How can a small helical protein hold a site where charged and greasy groups lie side by side? On this bacterial 4,5-dioxygenase, loops present arginine and lysine beside valine and proline, with a glutamate and a phenylalanine on helices nearby. A binder must cover the nonpolar patches while finding partners for the charges it strips of water. All structures and binding effects here are computed, and none is measured.

Target: MQVVMVGPQSGVIVQRIKGYHAHVYYDAATMEQARELCEEAARLFPVTMGRMHQKPVGPHPDWSCQLAFGPEVVGVVLPWLALYRKGLVVFMHPETGDELADHRDHAIWMGAVRPLNLSVFGG

Starting binder, a 64-residue minibinder: QPPPEYYTPEQFEQFRERLLQRELQRRPGGRLTPEEEEEVDRELDWGFEREGPEDFARRMAALQ

Predicted starting complex, target first:
Amino acid sequence: MQVVMVGPQSGVIVQRIKGYHAHVYYDAATMEQARELCEEAARLFPVTMGRMHQKPVGPHPDWSCQLAFGPEVVGVVLPWLALYRKGLVVFMHPETGDELADHRDHAIWMGAVRPLNLSVFGG
Amino acid sequence: QPPPEYYTPEQFEQFRERLLQRELQRRPGGRLTPEEEEEVDRELDWGFEREGPEDFARRMAALQ
Repeated sequence: MQVVMVGPQSGVIVQRIKGYHAHVYYDAATMEQARELCEEAARLFPVTMGRMHQKPVGPHPDWSCQLAFGPEVVGVVLPWLALYRKGLVVFMHPETGDELADHRDHAIWMGAVRPLNLSVFGG
Repeated sequence: QPPPEYYTPEQFEQFRERLLQRELQRRPGGRLTPEEEEEVDRELDWGFEREGPEDFARRMAALQ
């Protein structure tokens, strides 16, 4: 399901959010904590949990696990992550069809901002 | 209980094999360097997360 977002209407631009990704970051010392968080999120909400990576993947500078979910649950998933991530860093972004903008301009960081490798999106 | 994975480890290995074969076909000697194998592993990991399970599987099927 897509949610149509209405921004400033100075033109005919309509942004559509197809879903969200939240990336839970960790290292060897915090991986088990991250696993527990991600597994609980997937149990509580219609969230798809990705693989627990033990290397940087794509634009992500740390080890990470992707949580993917629809726009209908962002309103509960986002605050739940804020409350229970504790010391883990979470990078969340919408999926609008513009990958570079989603990671650069539409980023939501919890805990800290980490340097993304945006060159994976071309440029 | 952990959520179901999109694909089993065996299915991911099959995807990896398809990517390796594509790269081998691009090279007259039929050999990959360790760096080229790492690129395949990066495409496997990142491509899946970037595209999601349906689009990634479709792309992998098209490699044959």

Each trial makes replacements in the parent, the best design so far, which is initially the starting binder. Replacements are always in the binder, and target residues are marked as such.

## Trial 1: W46L, E49D, R50L

In helix 2, W46 lies against target V57, G58, P59, V120 and F121, E49 hydrogen-bonds to target H53 and Q66, and R50 forms a salt bridge with target E99. These replacements seem, by prediction, highly unfavorable to binding. No reliable pose emerges. A smaller nonpolar surface and a missing charge are both plausible causes.

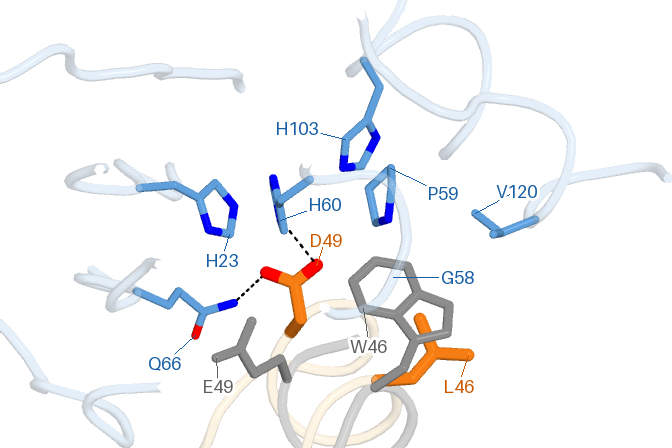
E49D and W46L near target G58, P59, Q66 and V120, with old side chains gray, new ones orange and target residues blue. Each close-up shows one of several predicted models, with close polar atoms joined by dashes; a bond that most other predictions lack is treated as absent in the text.

## Trial 2: E49S, R50Y, M60Q

E49 and R50 again give up their side chains, while M60, in helix 3, has no steady target contact. Judged against the parent, the set confers greatly diminished predicted binding. Placement becomes uncertain, perhaps because serine is too short for target H53 and tyrosine cannot pair charges with target E99.

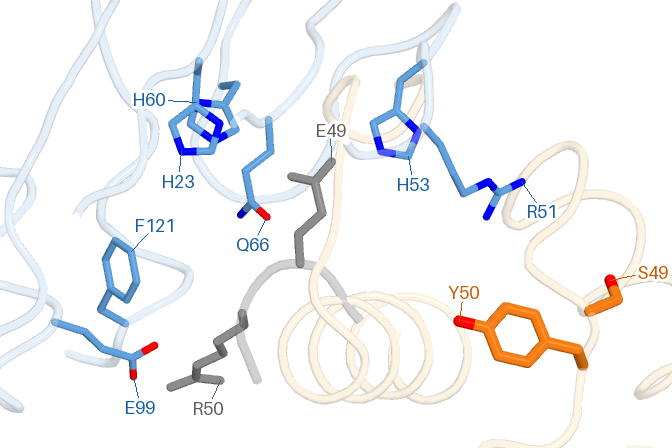
R50Y and E49S overlaid on the parent's pose, near target H53, Q66 and E99.

## Trial 3: P2H, P3W, R50K

In the N-terminal loop, P2 is free and P3 rests on target E39, A42 and M49; R50 pairs with target E99. As a result of these replacements, much predicted affinity is lost, along with any dependable pose. Lysine keeps the charge but lacks arginine's forked hydrogen-bonding head, though the bulky W3 could equally be responsible.

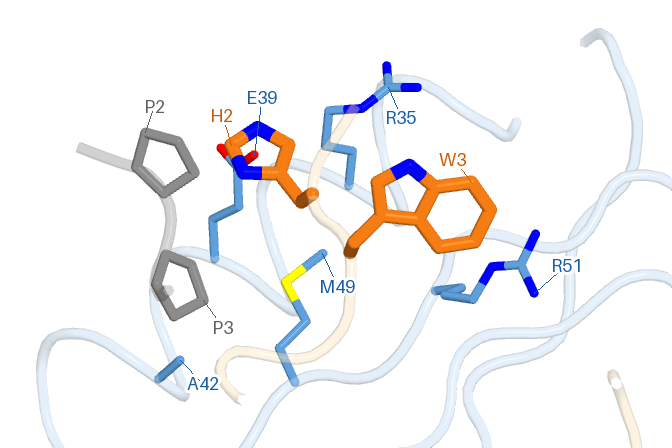
P3W and P2H overlaid on the parent's pose, near target E39, A42 and M49.

## Trial 4: Q25R, P34A, E36Q

Q25 in helix 1, and P34 and E36 in helix 2, make no lasting target contact. Predicted binding holds, and the parent stays. The new residues also remain clear of the target, which probably explains the tolerance.

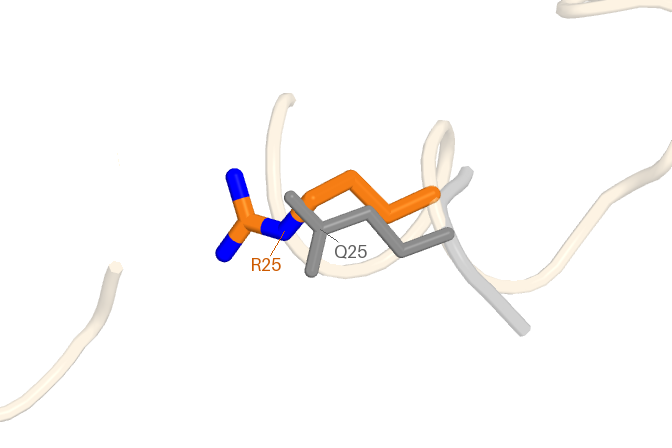
Q25R, with no target residue close enough to draw.

## Trial 5: Y6S, F12Y, D45Y

Y6 touches target T48, and F12, in helix 1, touches target R51. D45, in helix 2, bridges target R51 and K55 while lying against target H53 and V57. With these replacements, the modelled binder appears to bind far less tightly and finds no settled position. Putting a neutral ring where an acid met the target's cations is a likely cost, though it is not isolated.

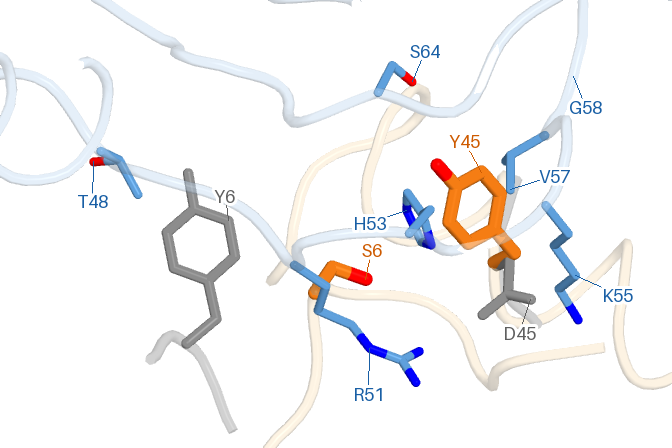
D45Y and Y6S overlaid on the parent's pose, near target T48, R51 and K55.

## Trial 6: P2Q, D45S, R50K

P2 is free, whereas D45 and R50 carry the salt bridges to target R51, K55 and E99. The combination is predicted to be very unfavorable, and its pose is unresolved. Serine adds no bulk at 45, so lost charge may be the problem there, although R50K confounds the comparison.

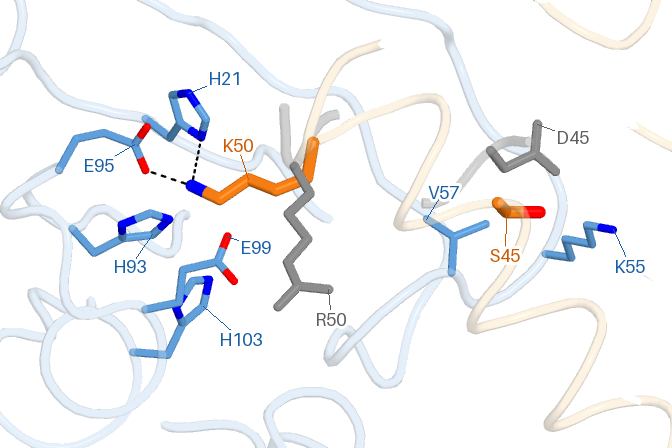
R50K and D45S near target K55, V57 and E99.

## Trial 7: W46L, E49D, D55A

W46 covers the nonpolar patch around target P59, E49 bonds to target H53 and Q66, and D55, in helix 3, has no partner on the target. Against the parent, these confer much weaker computed binding, with no trustworthy pose. R50 is intact this time, so suspicion falls on the replacements shared with trial 1, W46L and E49D.

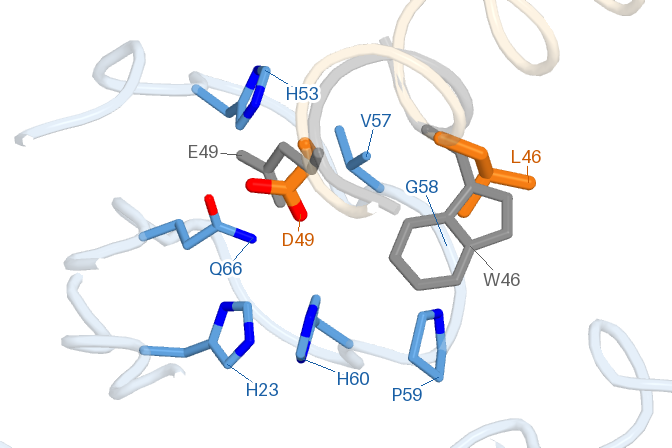
E49D and W46L overlaid on the parent's pose, near target H53, V57, P59 and Q66.

## Trial 8: F15Y, P28Y, E37R

F15 and P28 in helix 1, and E37 in helix 2, all lack steady target contacts. Predicted affinity is neither gained nor lost, so the parent is kept. The new residues stay off the target, but Y6 leaves target T48, and E13 and R16 reach target R51. The E13 salt bridge may be offset by R16's like charge.

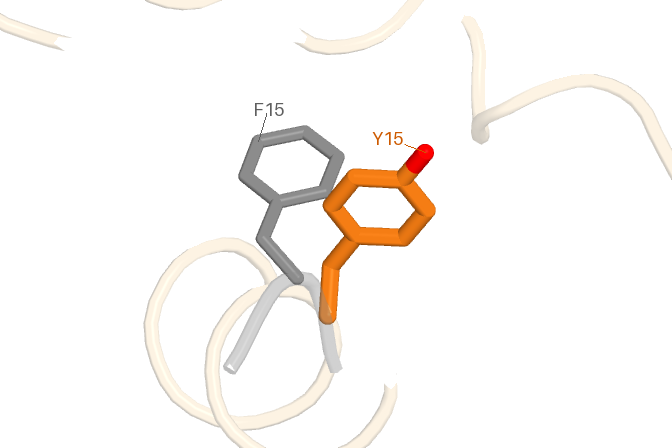
F15Y with the parent laid onto the new pose, and no target residue close enough to draw.

## Trial 9: F12M, D41E, R50S

F12 leans on target R51, D41 in helix 2 grazes target K55, and R50 pairs with target E99. Computed binding worsens sharply, and the binder cannot be placed reliably. Serine offers neither arginine's reach nor its charge, but the other replacements may contribute.

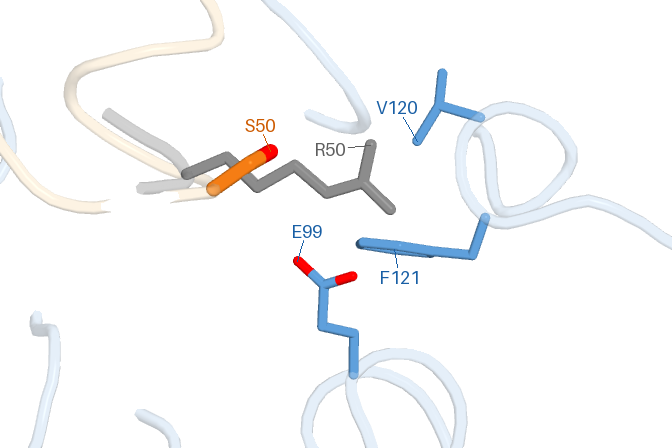
R50S overlaid on the parent's pose, near target E99, V120 and F121.

## Trial 10: D45E, E49K, R50T

These positions form helix 2's polar network with target R51, K55, H53, Q66 and E99. The variant is expected to bind far less tightly, and no clear pose results. Lengthening one acid, reversing another's charge and removing the cation probably spoil the electrostatic match.

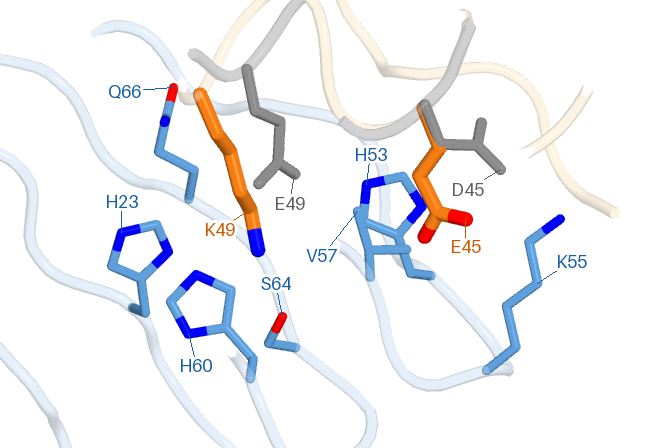
E49K and D45E overlaid on the parent's pose, near target H53, K55 and Q66.

## Trial 11: P28Y, P34A, E49D

Neither proline holds a target contact, while E49 bonds to target H53 and makes a backbone hydrogen bond with target Q66. Placed in the parent, this set seems strongly favorable to predicted binding, and it becomes the new parent.

D49 keeps the same bonds as the pose shifts. E13 and R16 meet target R51, while Y6 leaves target T48, F12 leaves target R51 and W46 leaves target V120. A shorter acid may seat helix 2 better. Both proline replacements appeared in neutral trials, which points toward E49D without isolating it, and W46L now looks the likelier liability in trial 7.

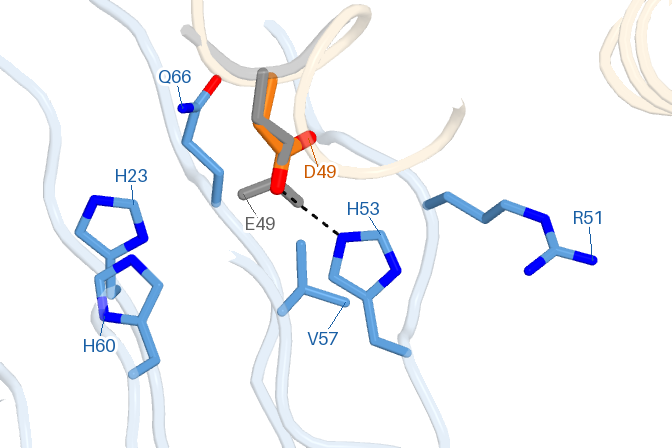
E49D near target R51, H53, V57 and Q66.

## Trial 12: E37R

E37 sits in helix 2 without a steady target partner. Judged against the new parent, reversing its charge confers diminished predicted binding. R37 makes no lasting contact either, so the contacts do not explain the loss.

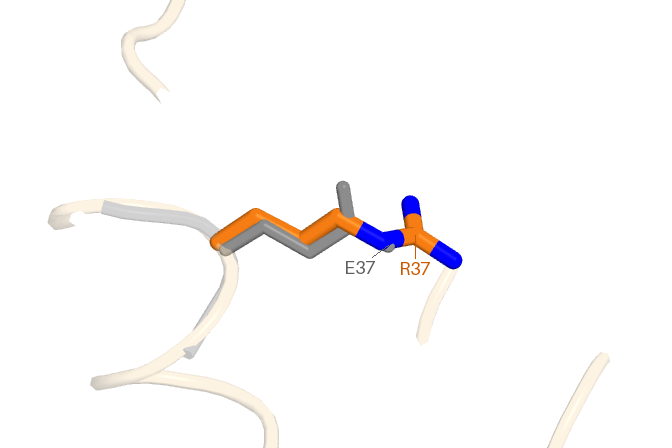
E37R, with no target residue within drawing range.

## Trial 13: P2L, E37R, R42W

P2 and E37 are off the interface. R42, in helix 2, hydrogen-bonds to the backbone of target P56 and touches target V57. As a result of these replacements, predicted affinity is gained, and all three are carried forward.

W42 keeps the backbone bond and extends to target G58 and V120. Elsewhere, a salt bridge from D41 to target K55 and a hydrogen bond from D45 to target H53 disappear. An indole can donate a hydrogen bond while covering nonpolar surface, making R42W the likeliest contributor, though P2L is never tested alone.

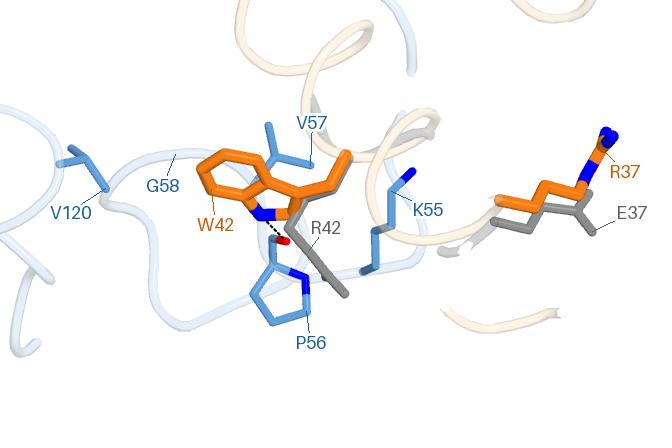
R42W and E37R, with target P56, V57, G58 and V120.

## Trial 14: D41F

D41 only brushes target K55. Modelled binding worsens greatly with phenylalanine, and the pose becomes uncertain. This single replacement shows that a marginal contact can mark a sensitive position: the ring may crowd the interface, or the acid may help balance the target's nearby cations.

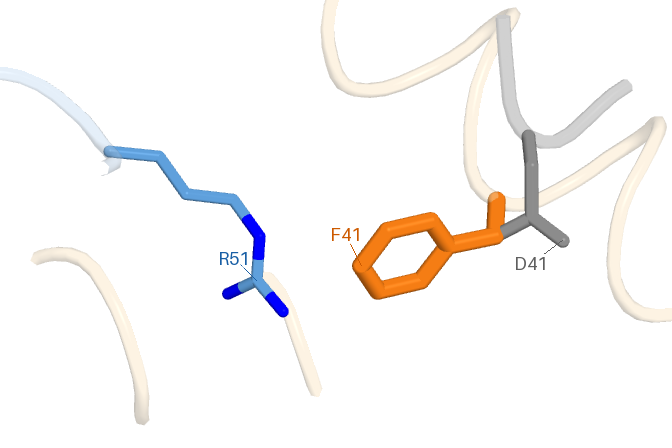
D41F near target R51.

## Trial 15: L32Y

L32 lies in the loop between helices 1 and 2, without steady target contact. With tyrosine, the binder appears in the prediction to bind more tightly, and this becomes the parent. Y32 also stays off the target, so the contacts offer no explanation; an effect on the binder's own fold is possible.

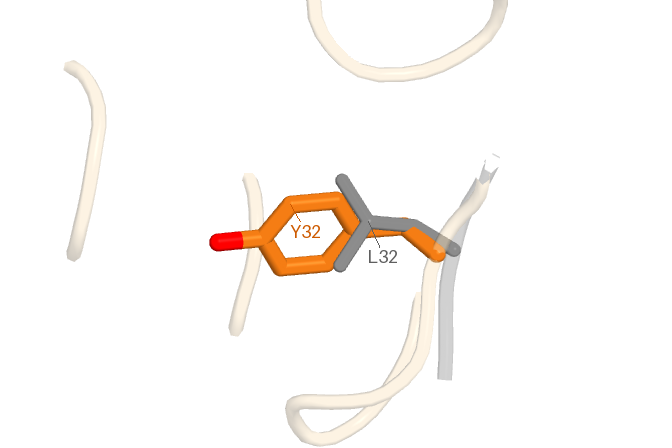
L32Y, with no target residue near enough to show.

## Trial 16: E38M, W46F, R50E

E38, in helix 2, skims target K55. W46 spans target V57, G58, P59 and F121 and is back against target V120, while R50 pairs with target E99. These replacements seem very unfavorable to computed binding, leaving no dependable pose. E50 would likely repel target E99, and phenylalanine covers less surface than tryptophan.

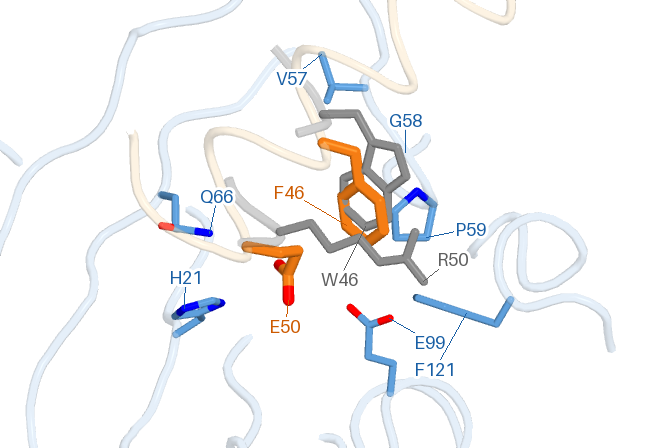
W46F and R50E near target V57, P59, E99 and F121.

## Trial 17: W46N, D49S, R50P

The old residues hold the target's nonpolar patch, its H53 and Q66, and its E99, respectively. Compared with the parent, the set confers far weaker predicted binding and no stable placement. Besides removing the ring and both charges, it introduces a proline that may distort helix 2.

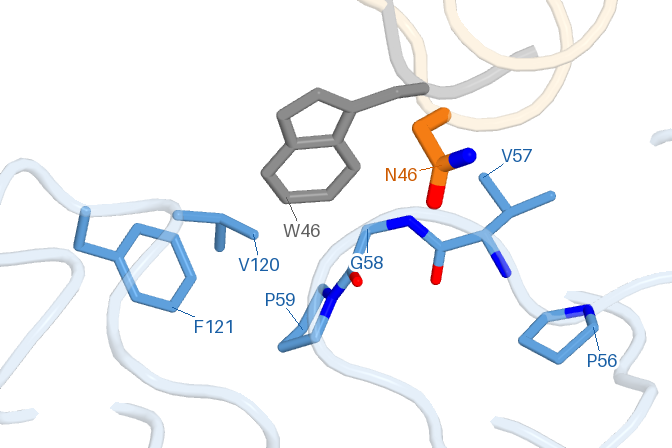
W46N overlaid on the parent's pose, near target V57, P59, V120 and F121.

## Trial 18: E5P, F12Y, E13M

E5, in the N-terminal loop, grazes target T48. F12 again rests on target R51, with which E13 forms a salt bridge. Much predicted affinity is lost through these replacements. Y12 still touches target R51, but P5 and M13 make no steady contact. Losing the salt bridge may leave R16's repulsion of that arginine uncompensated, though the added hydroxyl and proline could also matter.

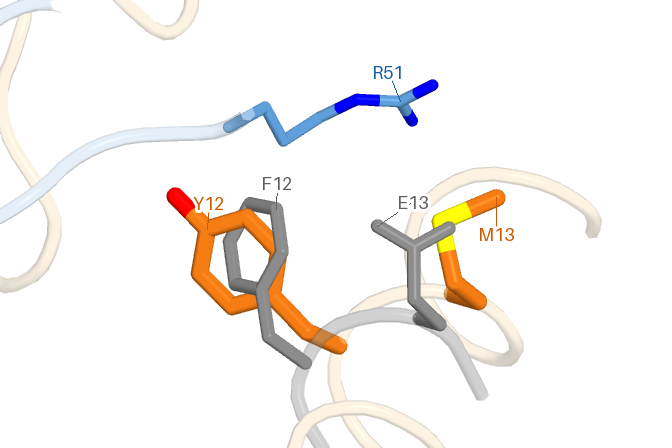
F12Y and E13M near target R51.

## Trial 19: D41Y, D49E, R50Q

D41 brushes target K55, D49 bonds to target H53 and Q66, and R50 pairs with target E99. Predicted binding worsens severely, without a credible pose. The ring at 41 recalls trial 14, the longer acid undoes a retained replacement, and glutamine cannot form a salt bridge; any could contribute.

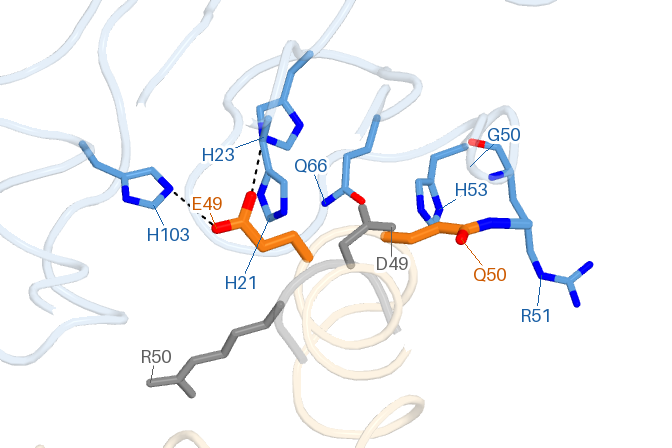
D49E and R50Q near target R51, H53 and Q66.

## What the target wants

The best design comes from trial 15 and is predicted to bind far better than the start, with a well-defined interface. It carries P2L, P28Y, L32Y, P34A, E37R, R42W and E49D.

Final binder: QLPPEYYTPEQFEQFRERLLQRELQRRYGGRYTAEEREEVDWELDWGFDREGPEDFARRMAALQ

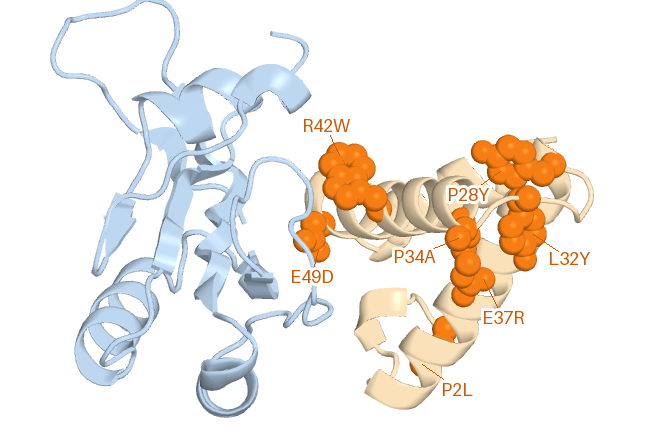
The final complex, with the target pale blue, the binder pale orange and side chains that differ from the start as orange spheres.

The predictions favor an interface carried by helix 2. Tryptophans at 42 and 46 cover target V57 and G58, with W42 bonding to the backbone of target P56 and W46 extending over target P59, V120 and F121. Around them, the favored polar residues are aspartate at 45 for target R51 and K55, a short acid at 49 for target H53 and Q66, and arginine at 50 for target E99. Helix 1 adds F12 and the acid E13 at target R51, beside R16. Tyrosine is favored at 32 despite lying off the interface.

The predictions disfavor an aromatic ring at 41, a smaller residue at 46, and any tested substitute at 45 or 50, even one of the same charge. Among these, only D41F was tested alone, so the other warnings rest on combined replacements.